# Side-chain changes in a minibinder designed against ribosomal RNA large subunit methyltransferase H

The starting design was a helical minibinder of 66 residues, modelled against ribosomal RNA large subunit methyltransferase H from Caldisericota. Its second helix lay against the target's helices, and its third ran beside a target loop.

Target sequence: MKIKIFAVDRLKKDYNKMAALDYLERIKYYISIEVIEVTEEKLPKFISKENYNIILDEKGNELTSVELSQFIQKLLSSQSKDIAFFIGGAEGFSSEVKGKGDYTLSLSKLTLPHELARVILLEQIYRAFTIINNEKYHK

Starting binder sequence: SSEREMERYLREARANGLTIVTLLIAFYIRERAEATGEDPEALAAMAGLTPEQWEVLLDILSRIPQ

A model of the two together, with the target as the first chain:
Amino acid sequence: MKIKIFAVDRLKKDYNKMAALDYLERIKYYISIEVIEVTEEKLPKFISKENYNIILDEKGNELTSVELSQFIQKLLSSQSKDIAFFIGGAEGFSSEVKGKGDYTLSLSKLTLPHELARVILLEQIYRAFTIINNEKYHK
Amino acid sequence: SSEREMERYLREARANGLTIVTLLIAFYIRERAEATGEDPEALAAMAGLTPEQWEVLLDILSRIPQ
């Protein structure tokens, strides 16, 4: 089982690249994870019934870090599909695309640039694993 | 110059128990508030920052020229 992050375009800012790489490497201690950078047009094509598909949208369900850790832990223990996160571009996702997902997650009430959203998602996944494993990590 | 500035900001954030993510959010909020006229405290709350975190981040950002 692995985590996949499908995201529109590459990261452009060096500090976003550095932060994303750092958290990505930390998560790899716990679980296989990869980031797949695609064009906005192609992104919906990667939503597959073979995965548990989580759509990131500002109007999605807001979870605390503890709730997200419990959600991830439940997915890891109760099913065998890979977990796929989807980060859209500036226009977000259509209701048709969101309807193909299994869950819609909000990282913040604040609308985030998609680069920042990717960095935040990676940090939140890492934080979730530290909670699952009773490890100290601060915010 | 922006990479060295980022290293200084990150060092200050870590000294206050904050992460690079909170620092990046603070930069974004400042940029957006300046561009739009929105209230930066309201934006910080929407981003999930506590008033204490936001105040620390503001202090950090104010110590280094924009």
């Amino acid at each position: 089982m692995k985590i996949k992050i499908f995201a529109v375009d590459r990261l452009k800012k060096d500090y976003n690249k550095m932060a994303a790489l750092d958290y990505l490497e930390r998560i790899k201690y716990y679980i296989s994870i990869e980031v797949i950078e695609v064009t906005e047009e192609k992104l919906p094509k990667f939503i597959s019934k073979e995965n548990y598909n989580i759509i990131l949208d500002e109007k999605g369900n807001e979870l605390t870090s503890v709730e997200l850790s419990q959600f991830i832990q439940k997915l890891l223990s109760s099913q065998s599909k890979d977990i796929a996160f989807f980060i859209g571009g500036a226009e977000g996702f259509s209701s048709e695309v969101k309807g193909k997902g299994d869950y819609t997650l909000s990282l913040s009430k604040l609308t985030l640039p998609h680069e920042l959203a990717r960095v935040i998602l990676l940090e939140q996944i890492y934080r979730a694993f530290t909670i699952i494993n009773n490890e100290k990590y601060h915010k | 110059s922006s990479e060295r500035e980022m290293e200084r900001y990150l060092r200050e954030a870590r000294a206050n128990g904050l992460t690079i993510v909170t620092l990046l959010i603070a930069f974004y909020i400042r940029e957006r508030a300046e561009a739009t006229g929105e209230d930066p405290e309201a934006l910080a709350a929407m981003a999930g920052l506590t008033p204490e975190q936001w105040e620390v981040l503001l202090d950090i950002l104010s110590r280094i020229p924009q």

Along binder helix 2, I20 rested on target A19 and Y23, V21 on target Y23 and E123, L24 on target Y15 and L116, and I25 on target I120. Binder Y28 covered target L110, P113 and L116 and hydrogen-bonded to the backbone of target T111. In helix 3, M46 made backbone hydrogen bonds with target S108, K109 and L110, while A47 adjoined target L110. Binder M6 reached target Y15, and binder T19 met target K139.

Every structure and binding outcome here came from prediction, not measurement. Each variant was made from the best design so far, the incumbent, and compared with it. Residues belong to the binder unless marked as the target's.

## Variant 1

L18Y, L24S and R32F together scored far below the starting design. No reliable pose was obtained. L18 and R32 had only grazed the target, whereas L24 had sat against target Y15 and L116. A small, polar serine would cover that hydrophobic surface poorly, a plausible cause, although the change was not tested alone.

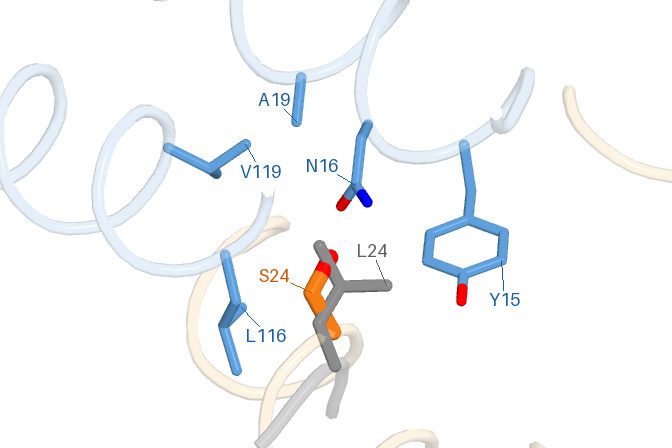
L24S near target Y15, A19 and L116, with the old side chain gray, the new one orange and target residues blue. Each close-up shows one of several predicted models, with close polar atoms joined by dashes; the text counts only contacts that most of the models share.

## Variant 2

With L24I, F27M and A42D, predicted affinity rose, and all three changes were carried forward. I24 kept leucine's contacts with target Y15 and L116, and M27 reached target Y15, where phenylalanine had found no stable partner. Position 42 stayed off the interface. Elsewhere, T19 gained target Y137 and V21 gained target V119, while A47 drew back from target L110. Flexible methionine may have fitted the tyrosine ring better, but its contribution could not be separated.

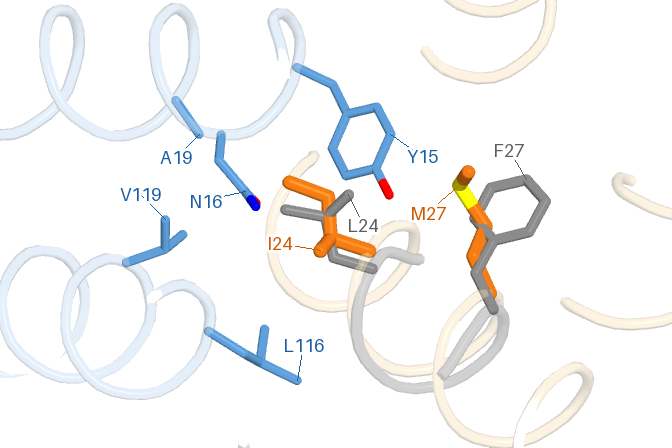
L24I and F27M beside target Y15, A19 and L116.

## Variant 3

The combination of L18T, I24Y and A47W was predicted to be severely damaging. The binder could not be placed with confidence. I24 had lain against target Y15 and L116, and A47 close to target S108 and L110, so either large aromatic replacement may have lacked room. L18 had been peripheral.

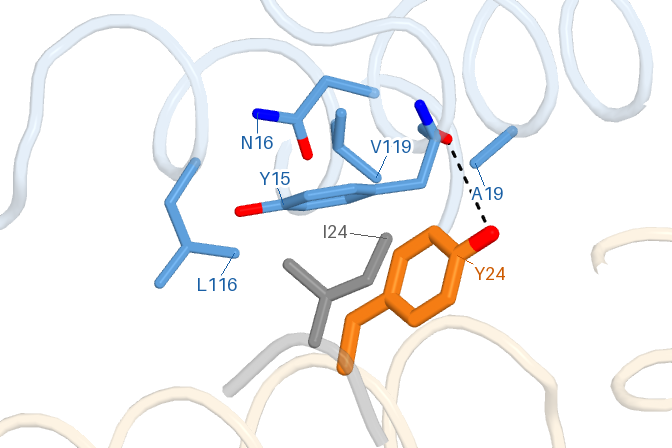
I24Y among target Y15, A19, L116 and V119.

## Variant 4

G17Y, T22E and I25V gave weaker predicted binding than the incumbent. Y17 only brushed target K139, and E22 exchanged threonine's faint contact with that lysine for one with target R127. V25 kept target I120 and added target L116. M46 and A47 gained contacts with target L110, but V21 lost target V119. These mixed shifts did not clearly explain the decline.

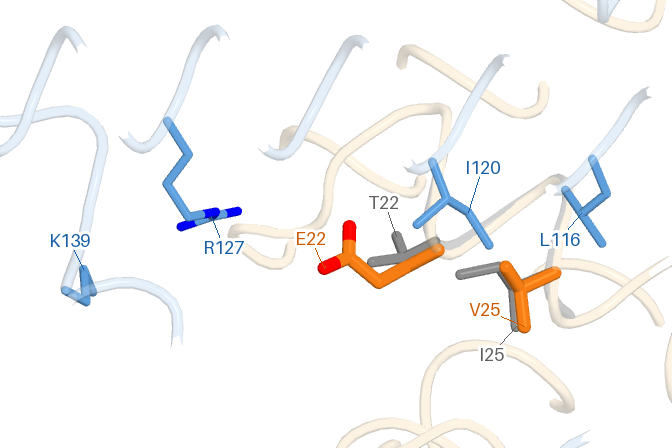
I25V and T22E with target L116, I120, R127 and K139.

## Variant 5

After the changes Y28L, A47W and G48E, predicted affinity fell steeply, and the binder's placement became uncertain. Leucine could supply neither the ring that had covered target L110, P113 and L116 nor the hydrogen bond to target T111. Tryptophan may also have crowded the target loop. G48 had no lasting target contact, though replacing a loop glycine can strain a binder's own fold.

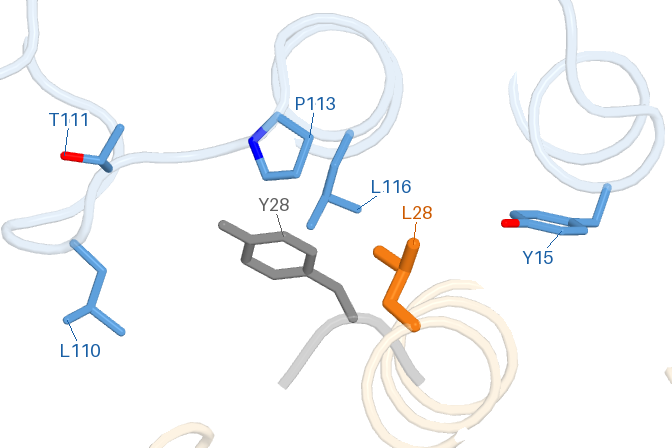
Y28L beside target L110, T111, P113 and L116.

## Variant 6

E3A, I20L and R32W were computed to be strongly unfavorable. A3 grazed target M18, and L20 added that methionine while keeping target A19. In the incumbent, R32 had hydrogen-bonded to the backbone of target T111, whereas W32 found no stable partner. Y28 also lost its own bond to target T111 and its contact with target L110, and V21 left target V119. A looser hold on the loop probably outweighed the added packing.

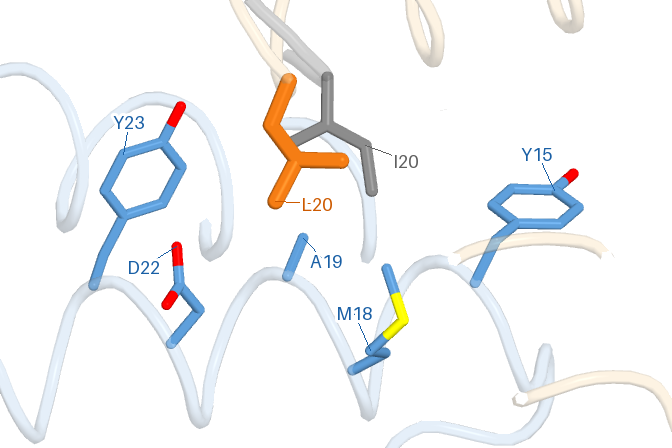
I20L near target M18, A19 and Y23.

## Variant 7

The variant carrying T19Y, M46Y and Q53W scored far below the incumbent and yielded no dependable model of the complex. T19 had rested on target Y137, M46 had held target S108 to L110 through backbone hydrogen bonds and packing, and Q53 had just reached target K139. Large rings may have disturbed any of these sites.

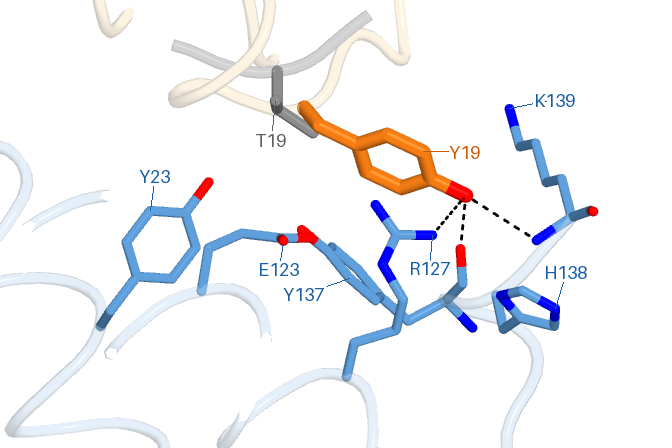
T19Y among target Y23, R127, Y137 and K139.

## Variant 8

With V21L, Y28E and A47L, predicted binding was weaker. L21 kept target Y23 and E123 but missed target V119 and I120, suggesting that the shorter valine fitted better. E28 stayed on target P113 and L116 but lost target L110 and the hydrogen bond to target T111. L47 gained packing on target L110 and I20 on target M18, yet T19, I25 and M46 each gave up an interaction.

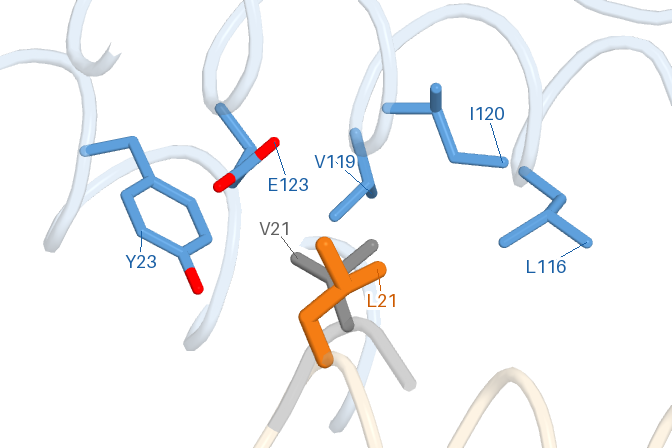
V21L facing target Y23, V119, I120 and E123.

## Variant 9

M6I, L18M and Y28W were predicted to be tolerated, scoring about level with the incumbent, which was retained. I6 extended from target Y15 to target D14 and M18, while M18 of the binder stayed clear of the interface. W28 kept tyrosine's packing partners and added target L112, but made no hydrogen bond to target T111. M46 lost its bond to target S108 and its packing against target K109. Broader hydrophobic coverage may have offset these losses.

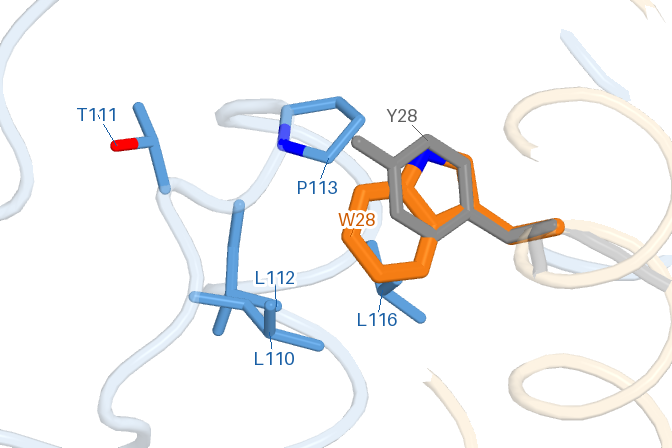
Y28W against target L110, L112, P113 and L116.

## Variant 10

I25T, E55R and D59S were predicted to be advantageous, and this variant became the incumbent. T25 only skimmed target L116 and I120, where isoleucine had pressed against the latter, and A47 regained target L110. Positions 55 and 59, in helix 4, had no stable target contact before or after. The smaller threonine may have let the binder settle toward the loop, but the contacts alone did not account for the gain.

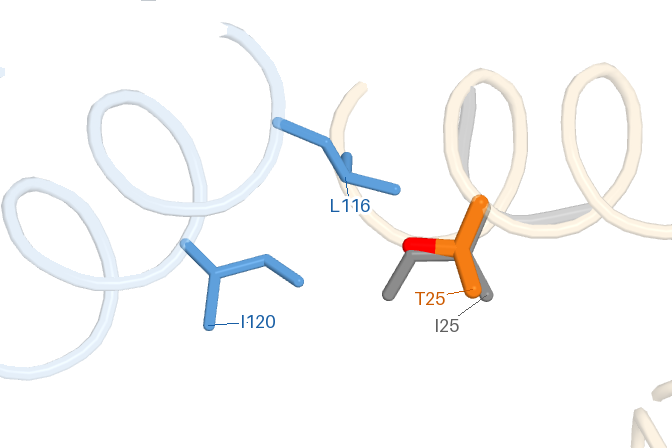
I25T next to target L116 and I120.

## Variant 11

M6S, R14V and A47L made predicted binding much weaker. S6 no longer reached target Y15. V14 removed a positive charge from beside target R26, which should have eased repulsion but did not rescue the variant. L47 still met target L110, while Y28 lost that residue and M46 lost its hydrogen bonds to target S108 and K109. The larger side chain may have wedged the loop away.

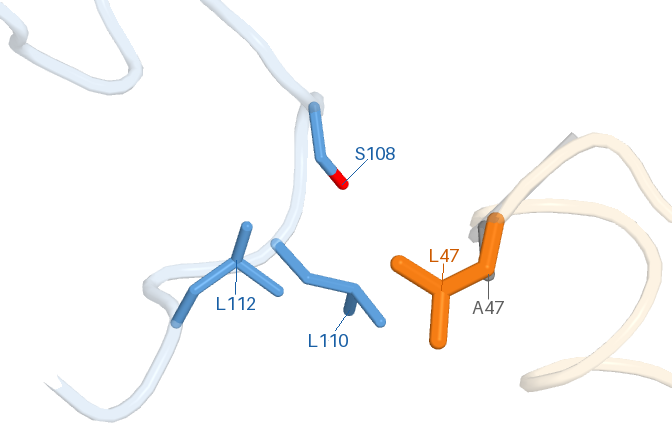
A47L beside target S108, L110 and L112.

## Variant 12

For I24P, Y28R and A47S, the computed effect was highly unfavorable, and no convincing binding arrangement emerged. Proline lacks a backbone amide hydrogen and probably distorted helix 2 where I24 had met target Y15. Arginine and serine also brought charge and polarity to two positions that had lain against hydrophobic target L110.

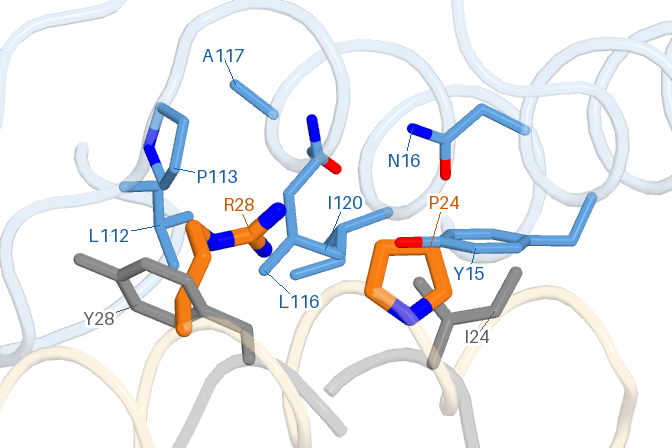
I24P and Y28R, laid onto the earlier design's pose, near target Y15, P113 and L116.

## Variant 13

When V21H, T25W and M46Q were introduced, predicted affinity fell sharply. H21 formed a hydrogen bond with target Y23 but left target V119 and I120. W25 spread across target S108, L110, L112, L116 and I120, while Y28, L43 and A47 all lost target L110. Q46 touched that leucine but kept none of methionine's backbone hydrogen bonds. Tryptophan may have won its contacts by displacing its neighbors.

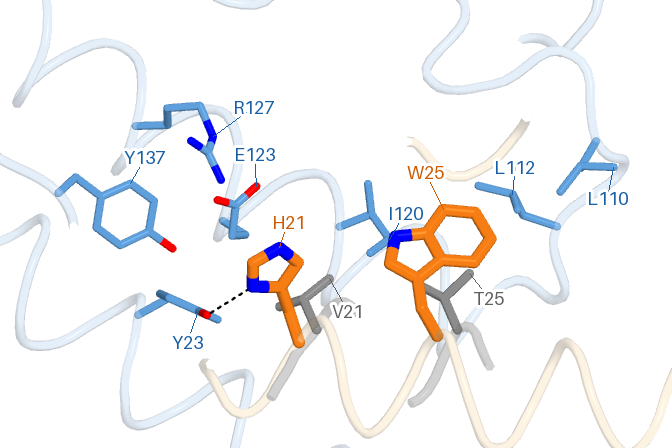
V21H and T25W with target Y23, L110, L112 and I120.

## Variant 14

I24F, Y28H and I29V scored far below the incumbent. F24 kept target Y15 and reached target A19 and V119, the same residues that I20 and V21 lost, suggesting competition for space. H28 preserved the hydrogen bond to target T111 but no longer covered target L110, so that bond alone did not protect the variant. Position 29 remained at the edge of the interface.

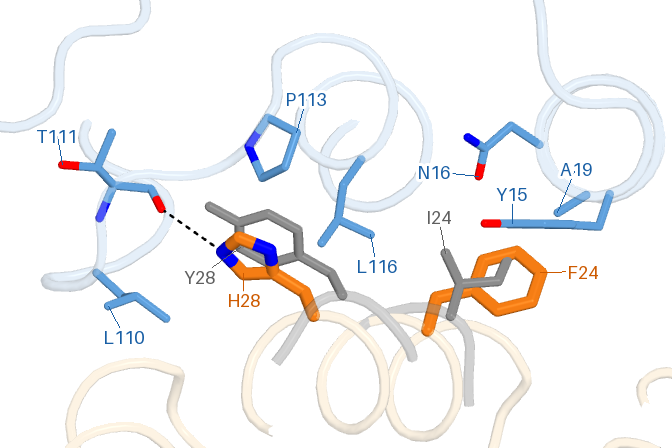
Y28H and I24F among target Y15, A19, L110 and T111.

## Variant 15

Together, M27F, Y28R and L43Q were predicted to be very damaging, leaving the binder without a well-defined position. M27F restored the starting residue where methionine had reached target Y15. Y28 and L43 had both contacted target L110, and their charged or polar replacements were probably poor partners for that leucine.

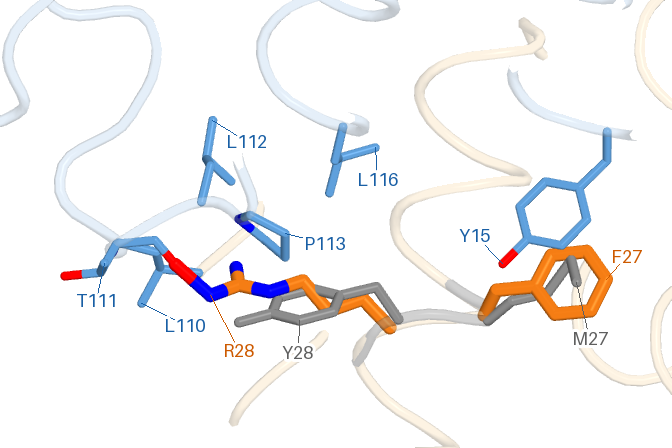
Y28R and M27F near target Y15, L110, P113 and L116.

## Variant 16

With I20V, Y28R and R32K, predicted binding was far weaker, and the modelled pose was unreliable. I20V shortened a side chain that had rested on target A19, and R32K kept the charge at the rim of the loop. Arginine in place of the ring over target L110, P113 and L116 was the most drastic change and a likely cause, though the milder two could not be excluded.

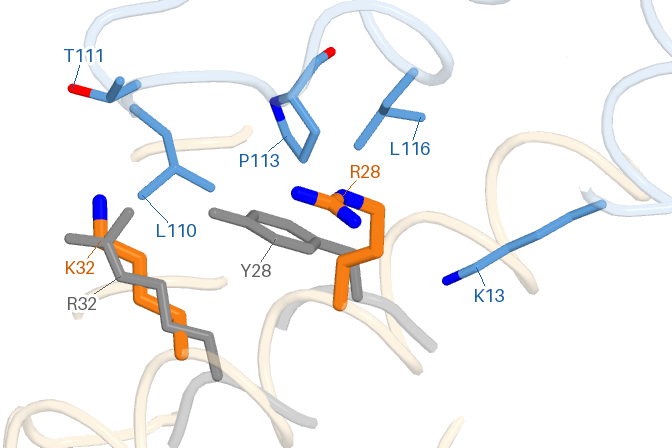
Y28R and R32K, superimposed on the earlier design's pose, beside target L110, T111 and P113.

## Variant 17

T19V, I29L and R32M produced a large fall in predicted affinity, with no trustworthy pose. T19V removed a hydroxyl beside target Y137, while I29 and R32 had only brushed the loop around target L110. Those modest contacts did not explain so large an effect. Threonine just before a helix often caps it, so its loss may have unsettled helix 2.

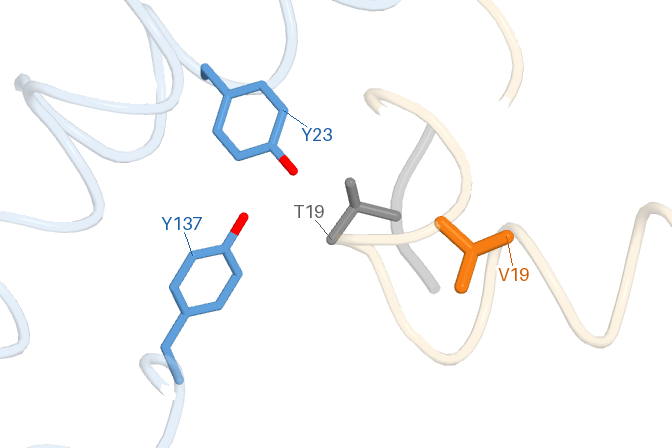
T19V, placed on the earlier design's pose, near target Y23 and Y137.

## Variant 18

The changes R14M, I24L and R32K were computed to be markedly unfavorable. M14 removed the like charge near target R26, L24 kept target Y15, and K32 settled against target L110. I20 gained target Y23 and I29 gained target L110, while V21 lost target V119. That last contact had also been absent with leucine at position 24 in the start, but the contacts offered little reason for the size of the decline.

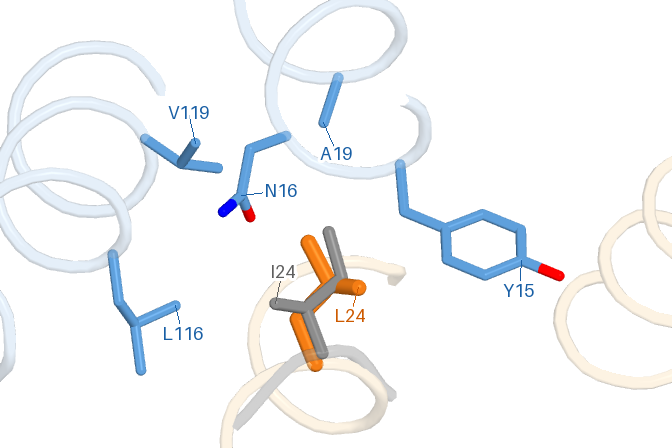
I24L beside target Y15, A19, L116 and V119.

## Variant 19

V21G, M27R and Y28E were predicted to be severely damaging, and the complex could not be modelled confidently. Glycine removed the side chain that had sat among target Y23, V119, I120 and E123. The other changes put charges where M27 had met target Y15 and Y28 had covered target L110, P113 and L116. Helix 2 probably retained too little hydrophobic surface.

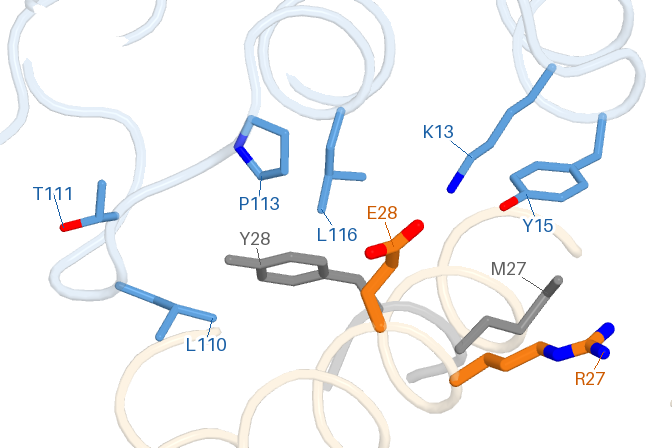
Y28E and M27R, overlaid on the earlier design's pose, near target Y15, L110, P113 and L116.

## Final design and the target's preferences

The best design was variant 10, which carried L24I, F27M and A42D along with I25T, E55R and D59S. It scored far above the start, and its interface was predicted with confidence.

Final binder sequence: SSEREMERYLREARANGLTIVTLITAMYIRERAEATGEDPEDLAAMAGLTPEQWRVLLSILSRIPQ

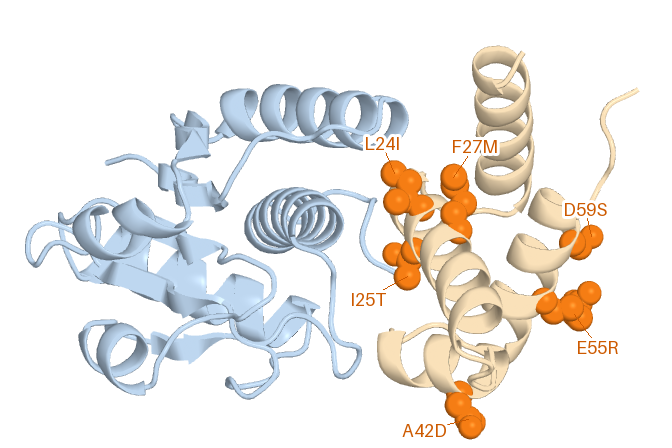
The whole final complex, with the target pale blue, the binder pale orange and side chains that differ from the start as orange spheres.

Because changes always came in groups, preferences at single positions remained inferences. Against the target's helices, the predictions favored compact hydrophobic side chains on binder helix 2: isoleucine at 20 on target A19, valine at 21 among target Y23, V119, I120 and E123, and isoleucine at 24 on target Y15. Methionines at 6 and 27 shared that tyrosine, and threonine suited positions 19 and 25.

At the target loop, the predictions favored a large aromatic ring at 28 over target L110, P113 and L116, either tyrosine with its hydrogen bond to target T111 or, in one tolerated variant, tryptophan. They also favored L43, M46 and a small alanine at 47 around target L110, with the backbone hydrogen bonds of M46 intact.

The changes to avoid, by the same predictions, were charged or smaller residues at 28, serine, proline or aromatic rings at 24, bulk at 47, and replacement of V21 or M46. Every variant that replaced T19 or R32 also scored far below its incumbent. Extra contacts from a larger side chain brought no predicted gain when neighboring residues lost theirs.